# Fitting an antibody to a sulfur carrier protein

Let's begin with a phenylalanine, sitting in a loop between hydrophobic strand residues and a charged helix. It belongs to our target, the molybdopterin synthase sulfur carrier subunit from Planctomycetota.

Here is the target: MIVHVRLFAAARELAGREVVEILVEEALTVGDLRALLATQVPALAPLLPHVRLAVNSSYASDATQVAAGDEVACIPPVSGG

And here is our starting antibody Fv: VH: QVQLQESGPGLVKPSETLSLTCTVSGFSGSFYTDHWVRQAPGKGLEWLGVIFFDGETYYNTPFTSRLTISVDTSKNQFSLKLSSVTAADTAVYYCARADDDALAHWGQGTLVTVSS VL: EIVLTQSPDFQSVTPKEKVTITCRASQSIIKALHWYQQKPDQSPKLLIKHASTLESGIPSRFSGSGSGTDFTLTINSLEAEDAATYYCQQSFGTLLTFGQGTKLEIK

Modelled complex:
Amino acid sequence: MIVHVRLFAAARELAGREVVEILVEEALTVGDLRALLATQVPALAPLLPHVRLAVNSSYASDATQVAAGDEVACIPPVSGG
Amino acid sequence: QVQLQESGPGLVKPSETLSLTCTVSGFSGSFYTDHWVRQAPGKGLEWLGVIFFDGETYYNTPFTSRLTISVDTSKNQFSLKLSSVTAADTAVYYCARADDDALAHWGQGTLVTVSS
Amino acid sequence: EIVLTQSPDFQSVTPKEKVTITCRASQSIIKALHWYQQKPDQSPKLLIKHASTLESGIPSRFSGSGSGTDFTLTINSLEAEDAATYYCQQSFGTLLTFGQGTKLEIK
Repeated sequence: MIVHVRLFAAARELAGREVVEILVEEALTVGDLRALLATQVPALAPLLPHVRLAVNSSYASDATQVAAGDEVACIPPVSGG
Repeated sequence: QVQLQESGPGLVKPSETLSLTCTVSGFSGSFYTDHWVRQAPGKGLEWLGVIFFDGETYYNTPFTSRLTISVDTSKNQFSLKLSSVTAADTAVYYCARADDDALAHWGQGTLVTVSS
Repeated sequence: EIVLTQSPDFQSVTPKEKVTITCRASQSIIKALHWYQQKPDQSPKLLIKHASTLESGIPSRFSGSGSGTDFTLTINSLEAEDAATYYCQQSFGTLLTFGQGTKLEIK
């Protein structure tokens, strides 16, 4: 399945694109997705421990499951610059 | 065609709470952010804060203790509450929506006067 | 806080001339810079997003350029209806900021 991750603010600018596509063979957690983003988009790696990931417009923990057709967003933190 | 409309009282007494609602229609995106921006008479634009589509809020530093932004998804509305107002809070208040970080959609603005 | 400083604060301009407005950011914002036009008693209107992308419905005489800290809005062949105040705004942080504004008047 393909997971589309929409990037905002500093994450969008560092990655140089609005959306990252992650191809996976099976369901994954938000934590797994965070690790894959760090690998596939190295420019985001320093930011990713601090970002908020949301699934289907709702807050998600790293344990949240991501399924086919889910919408995922990557939102950078406010503080610490 | 996206439309935003501010509503609420145009006159608020000092020390009371300013309360506004923005009603959104015609938008079909999933990932948006909703903002409040104000403009004191003869002054520039001042960003107040944002609520993200997941309910998280971020407020401009001077307002962190007085500002609350909330959302009512069942009514397609988001709201502003600004407590302990003074004459310095007299301004035109705008609601705005962004779907790609840029504020593409604006309400018409509503003047709120803080006066005894 | 990311501070945006516009230049000039005010400019009186002749129709059909080229106008340039600058916006300087206190730190790099890459291309996270947007331009707005505000006419008297009206809401701001998005002109340019992401430094150089013209918003749909905006006349082609408007253009934007820049990256990093220095950004420019250009109006080629100014028209009378372009008399307005122009604001830049950054979206690099989740705390947005506006420039102080540049007022254009027509002579």

No experiment stands behind these structures or outcomes; all are computed predictions. Antibody residues carry VH or VL, and the rest, like that Phe8, are the target's. Numbering runs sequentially along each chain. We compare every mutant with the reference, the best design so far.

## VL lysine 31 to arginine

VL lysine 31 to arginine versus the reference: the predicted advantage goes to the reference. This CDR-L1 lysine hydrogen-bonds to Glu13 through its backbone. Arginine could do likewise, so that contact doesn't explain why the mutant cannot be placed reliably.

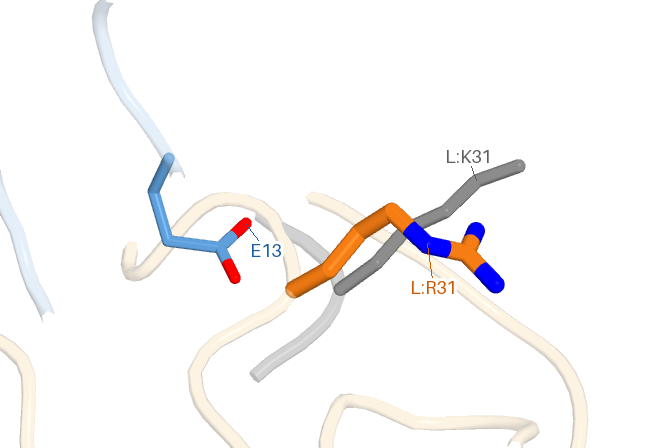
VL lysine 31 (gray) to arginine (orange), beside target Glu13 (blue). Here and below, any dashes link polar atoms that lie close in one sampled model; a bond that most other predictions lack is treated as absent in the text.

## VH phenylalanine 53 to serine

Once VH phenylalanine 53 becomes serine, predicted affinity is far lower. The CDR-H2 ring rests against Phe8, Ser57, Ala73 and Ile75, and the mutant has no dependable pose. A small, polar serine probably leaves that largely hydrophobic patch uncovered.

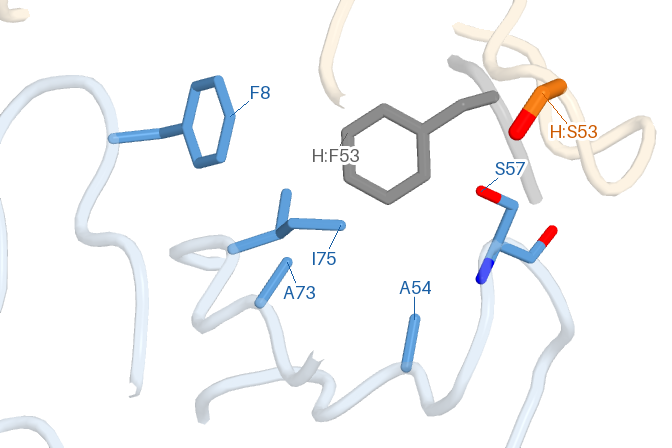
VH phenylalanine 53 to serine, overlaid on the reference pose near Phe8, Ala73 and Ile75.

## VH phenylalanine 52 to isoleucine, aspartate 101 to phenylalanine

This mutant takes VH phenylalanine 52 to isoleucine and VH aspartate 101 to phenylalanine. The computed verdict: strongly destabilizing for binding. In the reference, the ring touches Ile75, while the CDR-H3 aspartate meets Phe8 and hydrogen-bonds to Ala9's backbone. The mutant's placement is uncertain, and either mutation could be responsible.

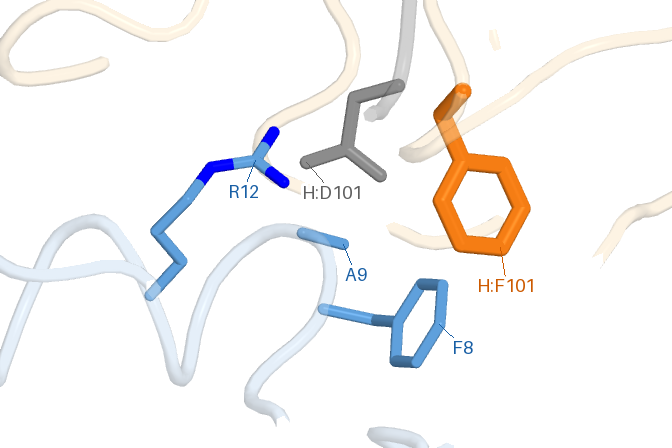
VH aspartate 101 to phenylalanine, with Phe8, Ala9 and Arg12.

## VH aspartate 54 to lysine, VL phenylalanine 92 to leucine

Changing VH aspartate 54 to lysine and VL phenylalanine 92 to leucine is expected to make a far looser binder. The aspartate forms a salt bridge with Arg52, which lysine might repel. The CDR-L3 phenylalanine lies against Ala10 and Glu13, bonding backbone to backbone with Ala10. No trustworthy pose emerges, and we cannot separate the two effects.

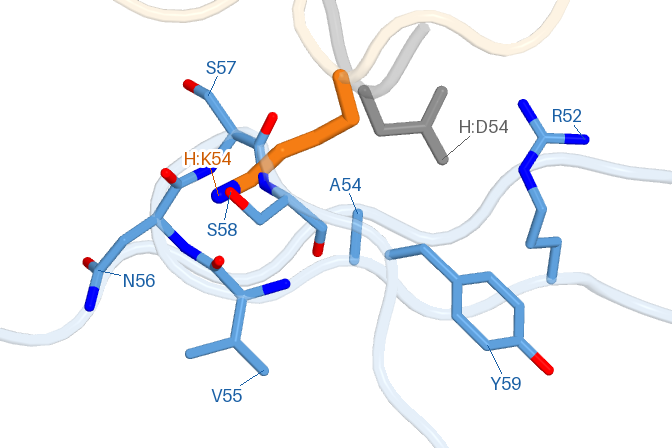
VH aspartate 54 to lysine, overlaid on the reference pose near Arg52 and Ser58.

## VL glycine 93 to aspartate

VL glycine 93 to aspartate versus the reference: the predicted advantage goes to the mutant. Glycine makes no lasting contact from this CDR-L3 position. Aspartate hydrogen-bonds to both the backbone and side chain of Ser79, and neighbouring VL Thr94 now reaches Val78. That plausibly anchors the loop, and we carry the mutation forward.

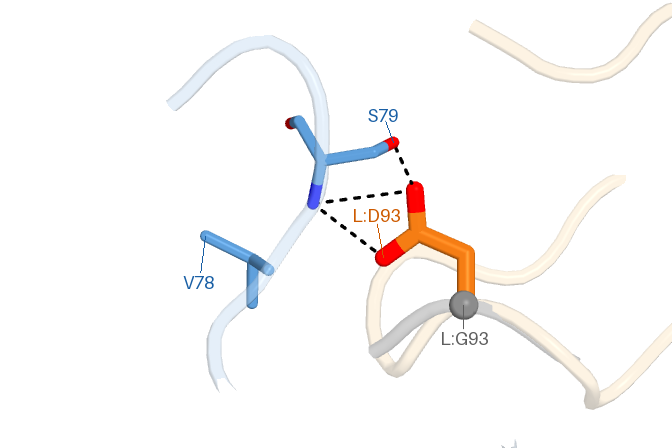
VL glycine 93 to aspartate, with Val78 and Ser79.

## VH serine 30 to phenylalanine, VL aspartate 93 to asparagine

Once we change VH serine 30 to phenylalanine and VL aspartate 93 to asparagine, predicted affinity falls sharply. Phenylalanine lacks the hydroxyl that serine can offer its partner Glu71, and asparagine may suit Ser79 less well. Both remain guesses, since the mutant has no reliable pose.

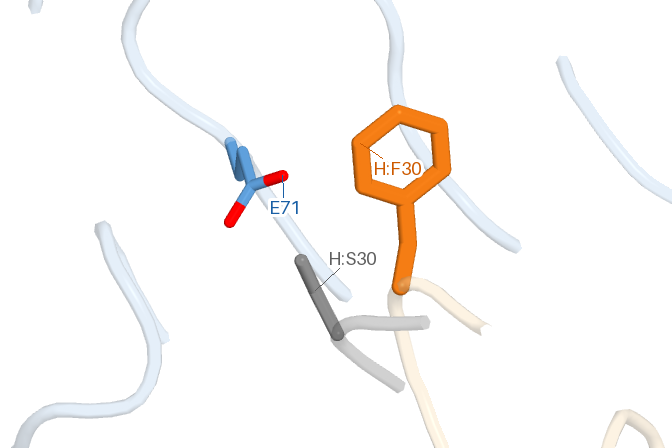
VH serine 30 to phenylalanine, overlaid on the reference pose near Glu71.

## VH aspartate 54 and glutamate 56 to tryptophan, aspartate 101 to glutamate; VL alanine 32 to asparagine

Here we take VH aspartate 54 and glutamate 56 to tryptophan, VH aspartate 101 to glutamate, and VL alanine 32 to asparagine. The computed verdict: strongly destabilizing for binding.

The tryptophans spread over Ala54, Ser57, Tyr59, Ala73 and Ile75, and VH Asp100 gains a salt bridge with Arg12. But the Arg52 salt bridge and Glu71 hydrogen bond disappear, and VH Phe53 leaves Phe8 and Ala73. VH Glu101 also sits near the like-charged Glu13, which VL Asn32 touches as alanine did. Repulsion or crowding may outweigh the added coverage.

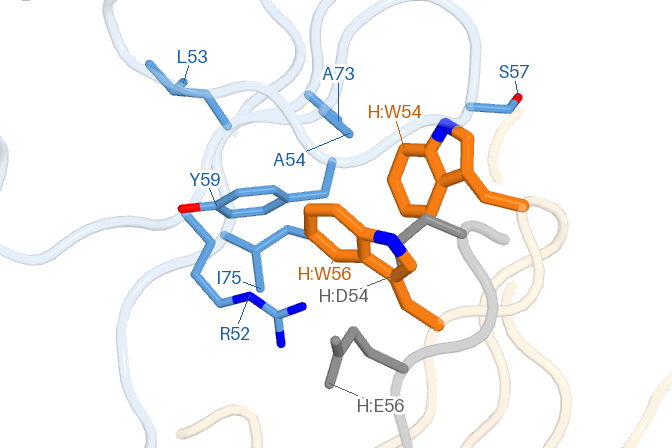
VH aspartate 54 and glutamate 56 to tryptophan, with Arg52, Tyr59 and Ile75.

## VH glutamate 56 to leucine

VH glutamate 56 to leucine is expected to make the binder neither tighter nor looser. Both side chains lean on Arg52, suggesting that the charge contributes little here. Nearby, VH Phe53 trades Phe8 for Ala54, while VH Asp101 picks up Phe8. We keep the reference.

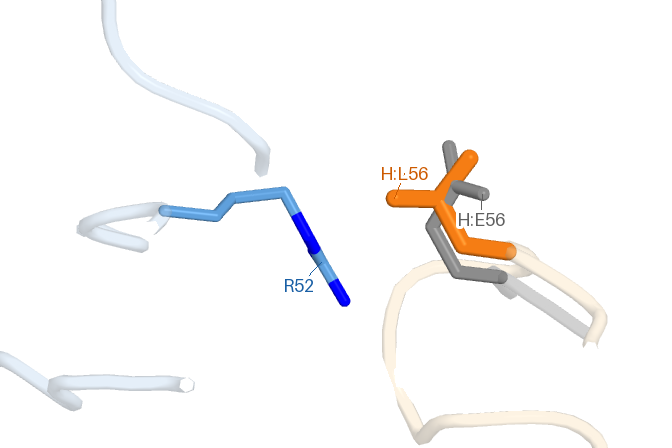
VH glutamate 56 to leucine, beside Arg52.

## VL lysine 31 to arginine, alongside VL Asp93

VL lysine 31 to arginine versus our present reference: a predicted tie. Both residues make the backbone hydrogen bond to Glu13, and arginine adds no new contact. Lysine stays.

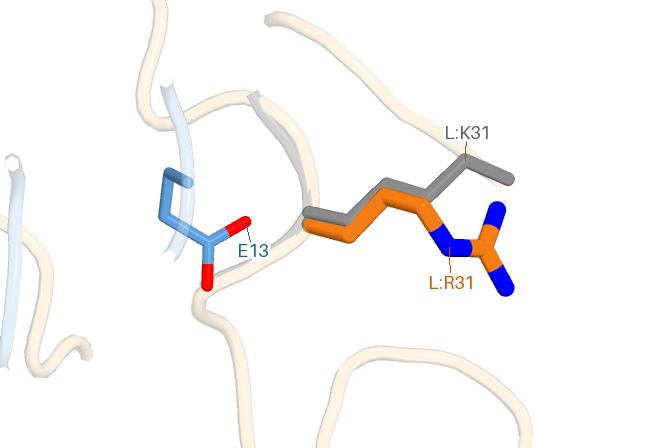
VL lysine 31 to arginine, beside Glu13.

## VH glutamate 56 to aspartate

Once VH glutamate 56 becomes aspartate, predicted affinity is lower. Yet the shorter acid gains a salt bridge with Arg52, VH Phe53 reaches Ala54, and VH Asp101 reaches Phe8. The contacts don't explain this result.

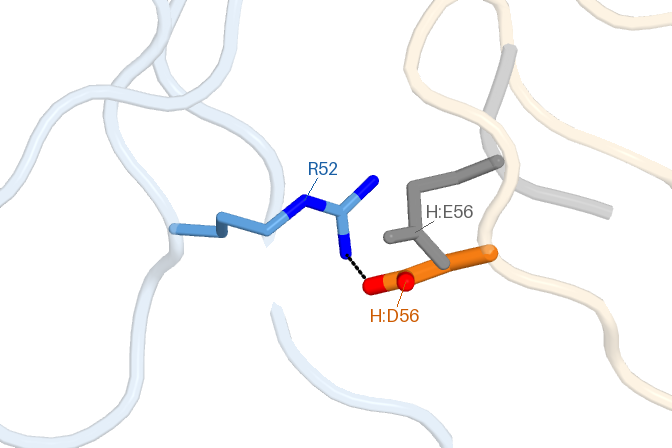
VH glutamate 56 to aspartate, beside Arg52.

## VH aspartate 54 to phenylalanine, glutamate 56 to leucine; VL isoleucine 30 to tyrosine, alanine 32 to glycine

This mutant combines VH aspartate 54 to phenylalanine, VH glutamate 56 to leucine, VL isoleucine 30 to tyrosine and VL alanine 32 to glycine. The computed verdict: stabilizing for binding.

Both CDR-H2 positions leave Arg52. VH Phe54 covers Ala54, Ser57, Tyr59 and Ile75, and VH Leu56 meets Tyr59. VL Tyr30 keeps the contacts with Glu13 and Leu14, while VL Gly32 gains a backbone hydrogen bond to Glu13, perhaps because losing a methyl group allows a closer approach.

Notice that, just as in the tryptophan mutant, VH Asp100 pairs with Arg12, the Glu71 bond goes, and VH Phe53 leaves Phe8 and Ala73. Those shifts alone therefore cannot explain the opposite outcomes. All four mutations go forward, sharing the credit.

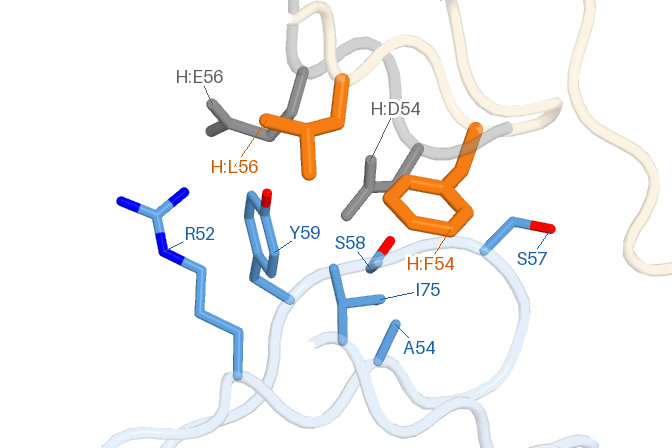
VH aspartate 54 to phenylalanine and glutamate 56 to leucine, with Arg52, Tyr59 and Ile75.

## VH aspartate 101 to proline

VH aspartate 101 to proline is expected to make a looser binder. Proline removes a negative charge near Glu13 and touches Arg12, but gives up Phe8 and the hydrogen bond to Ala9. VH Asp100 also loses Arg12 and Glu18, and VL Tyr30 loses Glu13. Those contacts seem worth more than the relief from repulsion.

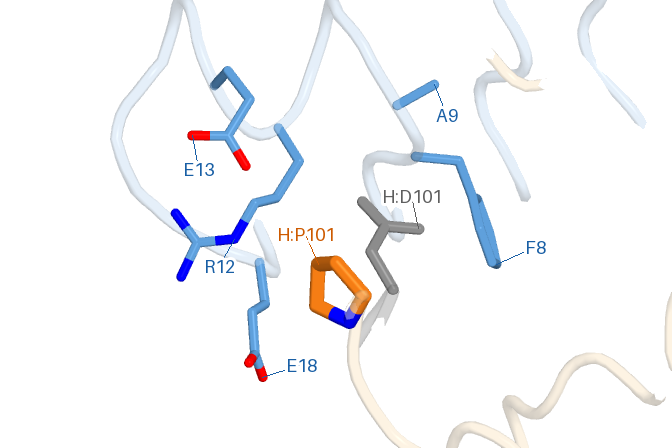
VH aspartate 101 to proline, with Phe8, Ala9, Arg12 and Glu13.

## VL tyrosine 30 and threonine 94 to leucine

VL tyrosine 30 to leucine plus VL threonine 94 to leucine, versus the reference: the predicted advantage goes to the mutant. VL Leu30 retains Glu13 and Leu14, while VL Leu94 keeps Val78 and adds Ala9. That extra hydrophobic reach may help, although neither mutation is tested alone. Both join the reference.

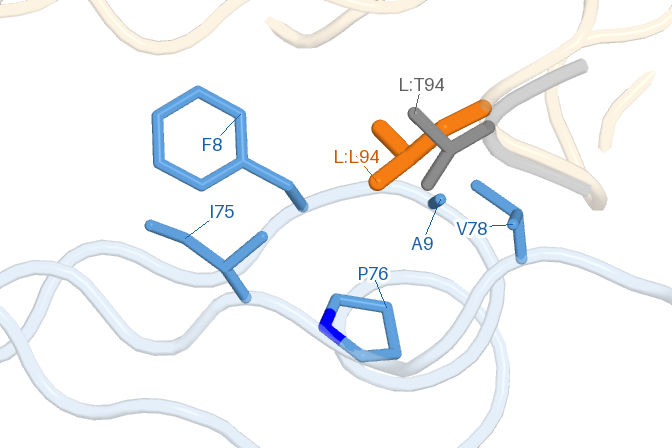
VL threonine 94 to leucine, with Ala9 and Val78.

## VH phenylalanine 52 to alanine, VL glycine 32 to glutamate

Once we change VH phenylalanine 52 to alanine and VL glycine 32 to glutamate, predicted affinity is much lower. Alanine removes the ring lying against Phe8 and Ile75, and glutamate brings bulk and negative charge to a position bonded to Glu13. Either could explain why no convincing pose emerges.

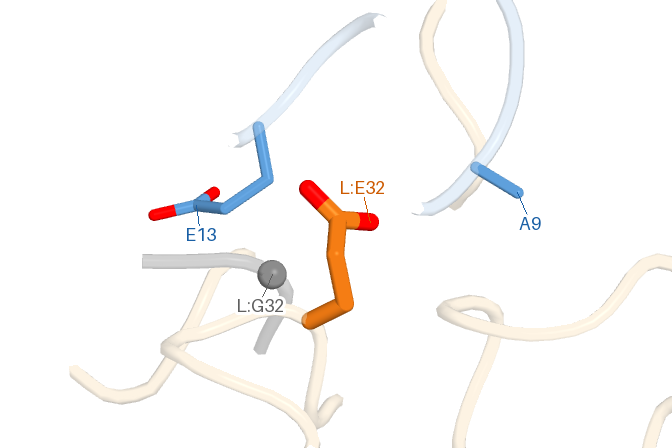
VL glycine 32 to glutamate, with Ala9 and Glu13.

## VH phenylalanine 54 to leucine, VL aspartate 93 to phenylalanine

Now take VH phenylalanine 54 to leucine with VL aspartate 93 to phenylalanine. The computed verdict: destabilizing for binding. The leucine keeps Ser57 but misses Ala54 and Ile75, and the new ring touches Ser79 without hydrogen bonding. Although VH Phe53 regains Phe8, VH Leu56 loses Ile75 and VL Lys31 its bond to Glu13. Both sites may contribute.

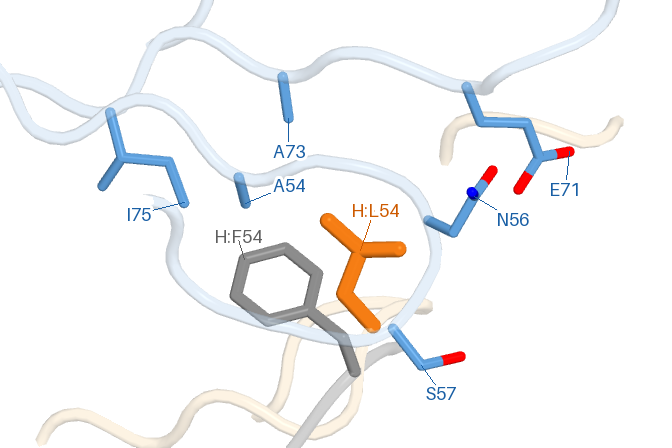
VH phenylalanine 54 to leucine, with Ala54, Ser57 and Ile75.

## VL leucine 94 to isoleucine

VL leucine 94 to isoleucine is expected to leave the binder about as tight as before. Isoleucine keeps Val78 and exchanges Ala9 for Pro76, apparently an even hydrophobic trade. Leucine stays.

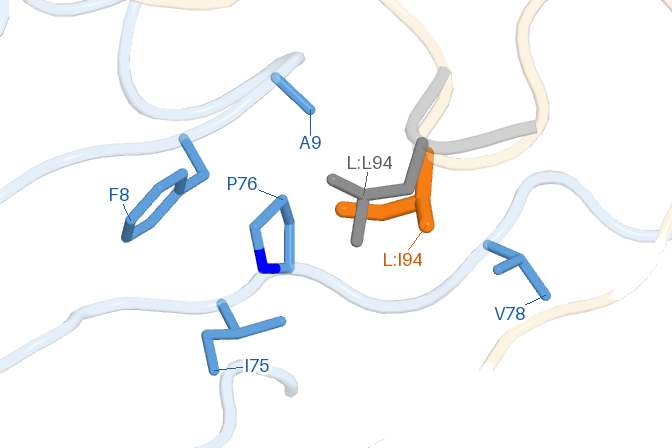
VL leucine 94 to isoleucine, with Ala9, Pro76 and Val78.

## What this target wants

Our best design carries VH Phe54 and Leu56 with VL Leu30, Gly32, Asp93 and Leu94. Its interface is confidently modelled, and it is predicted to bind far better than the start.

Here is its sequence: VH: QVQLQESGPGLVKPSETLSLTCTVSGFSGSFYTDHWVRQAPGKGLEWLGVIFFFGLTYYNTPFTSRLTISVDTSKNQFSLKLSSVTAADTAVYYCARADDDALAHWGQGTLVTVSS VL: EIVLTQSPDFQSVTPKEKVTITCRASQSILKGLHWYQQKPDQSPKLLIKHASTLESGIPSRFSGSGSGTDFTLTINSLEAEDAATYYCQQSFDLLLTFGQGTKLEIK

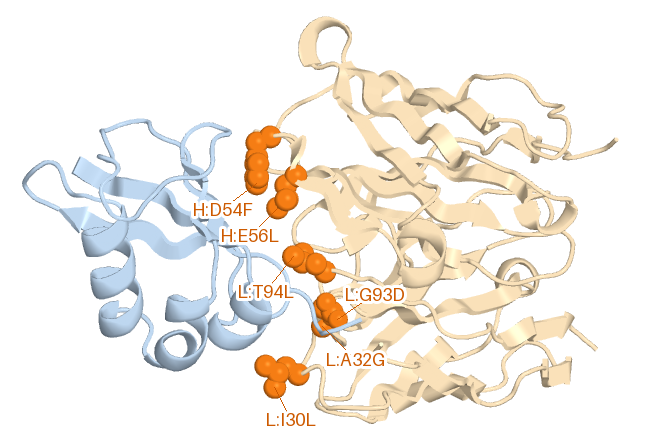
The final complex, with the target pale blue, the binder pale orange and the mutated side chains as orange spheres.

So what do the predictions favor? Across Phe8, Ala54, Tyr59 and Ile75, they favor hydrophobic cover: aromatic rings at VH 52 and 54, with leucine alongside at VH 56. VH Phe53 matters in the starting design, though it makes no steady contact in the final one.

Around Ala9 and the helix, they favor VH Asp101 bonding to Ala9's backbone, VH Asp100 pairing with Arg12, and VL Phe92 against Ala10. Glu13 takes backbone hydrogen bonds from VL Lys31 and the tiny VL Gly32. Ser79 suits an aspartate at VL 93, and Val78 a leucine or isoleucine at VL 94.

They argue against proline at VH 101 and aspartate at VH 56. With less certainty, because the mutations mostly come in groups, they also discourage shrinking the CDR-H2 rings, enlarging VL 32 or replacing VL Asp93.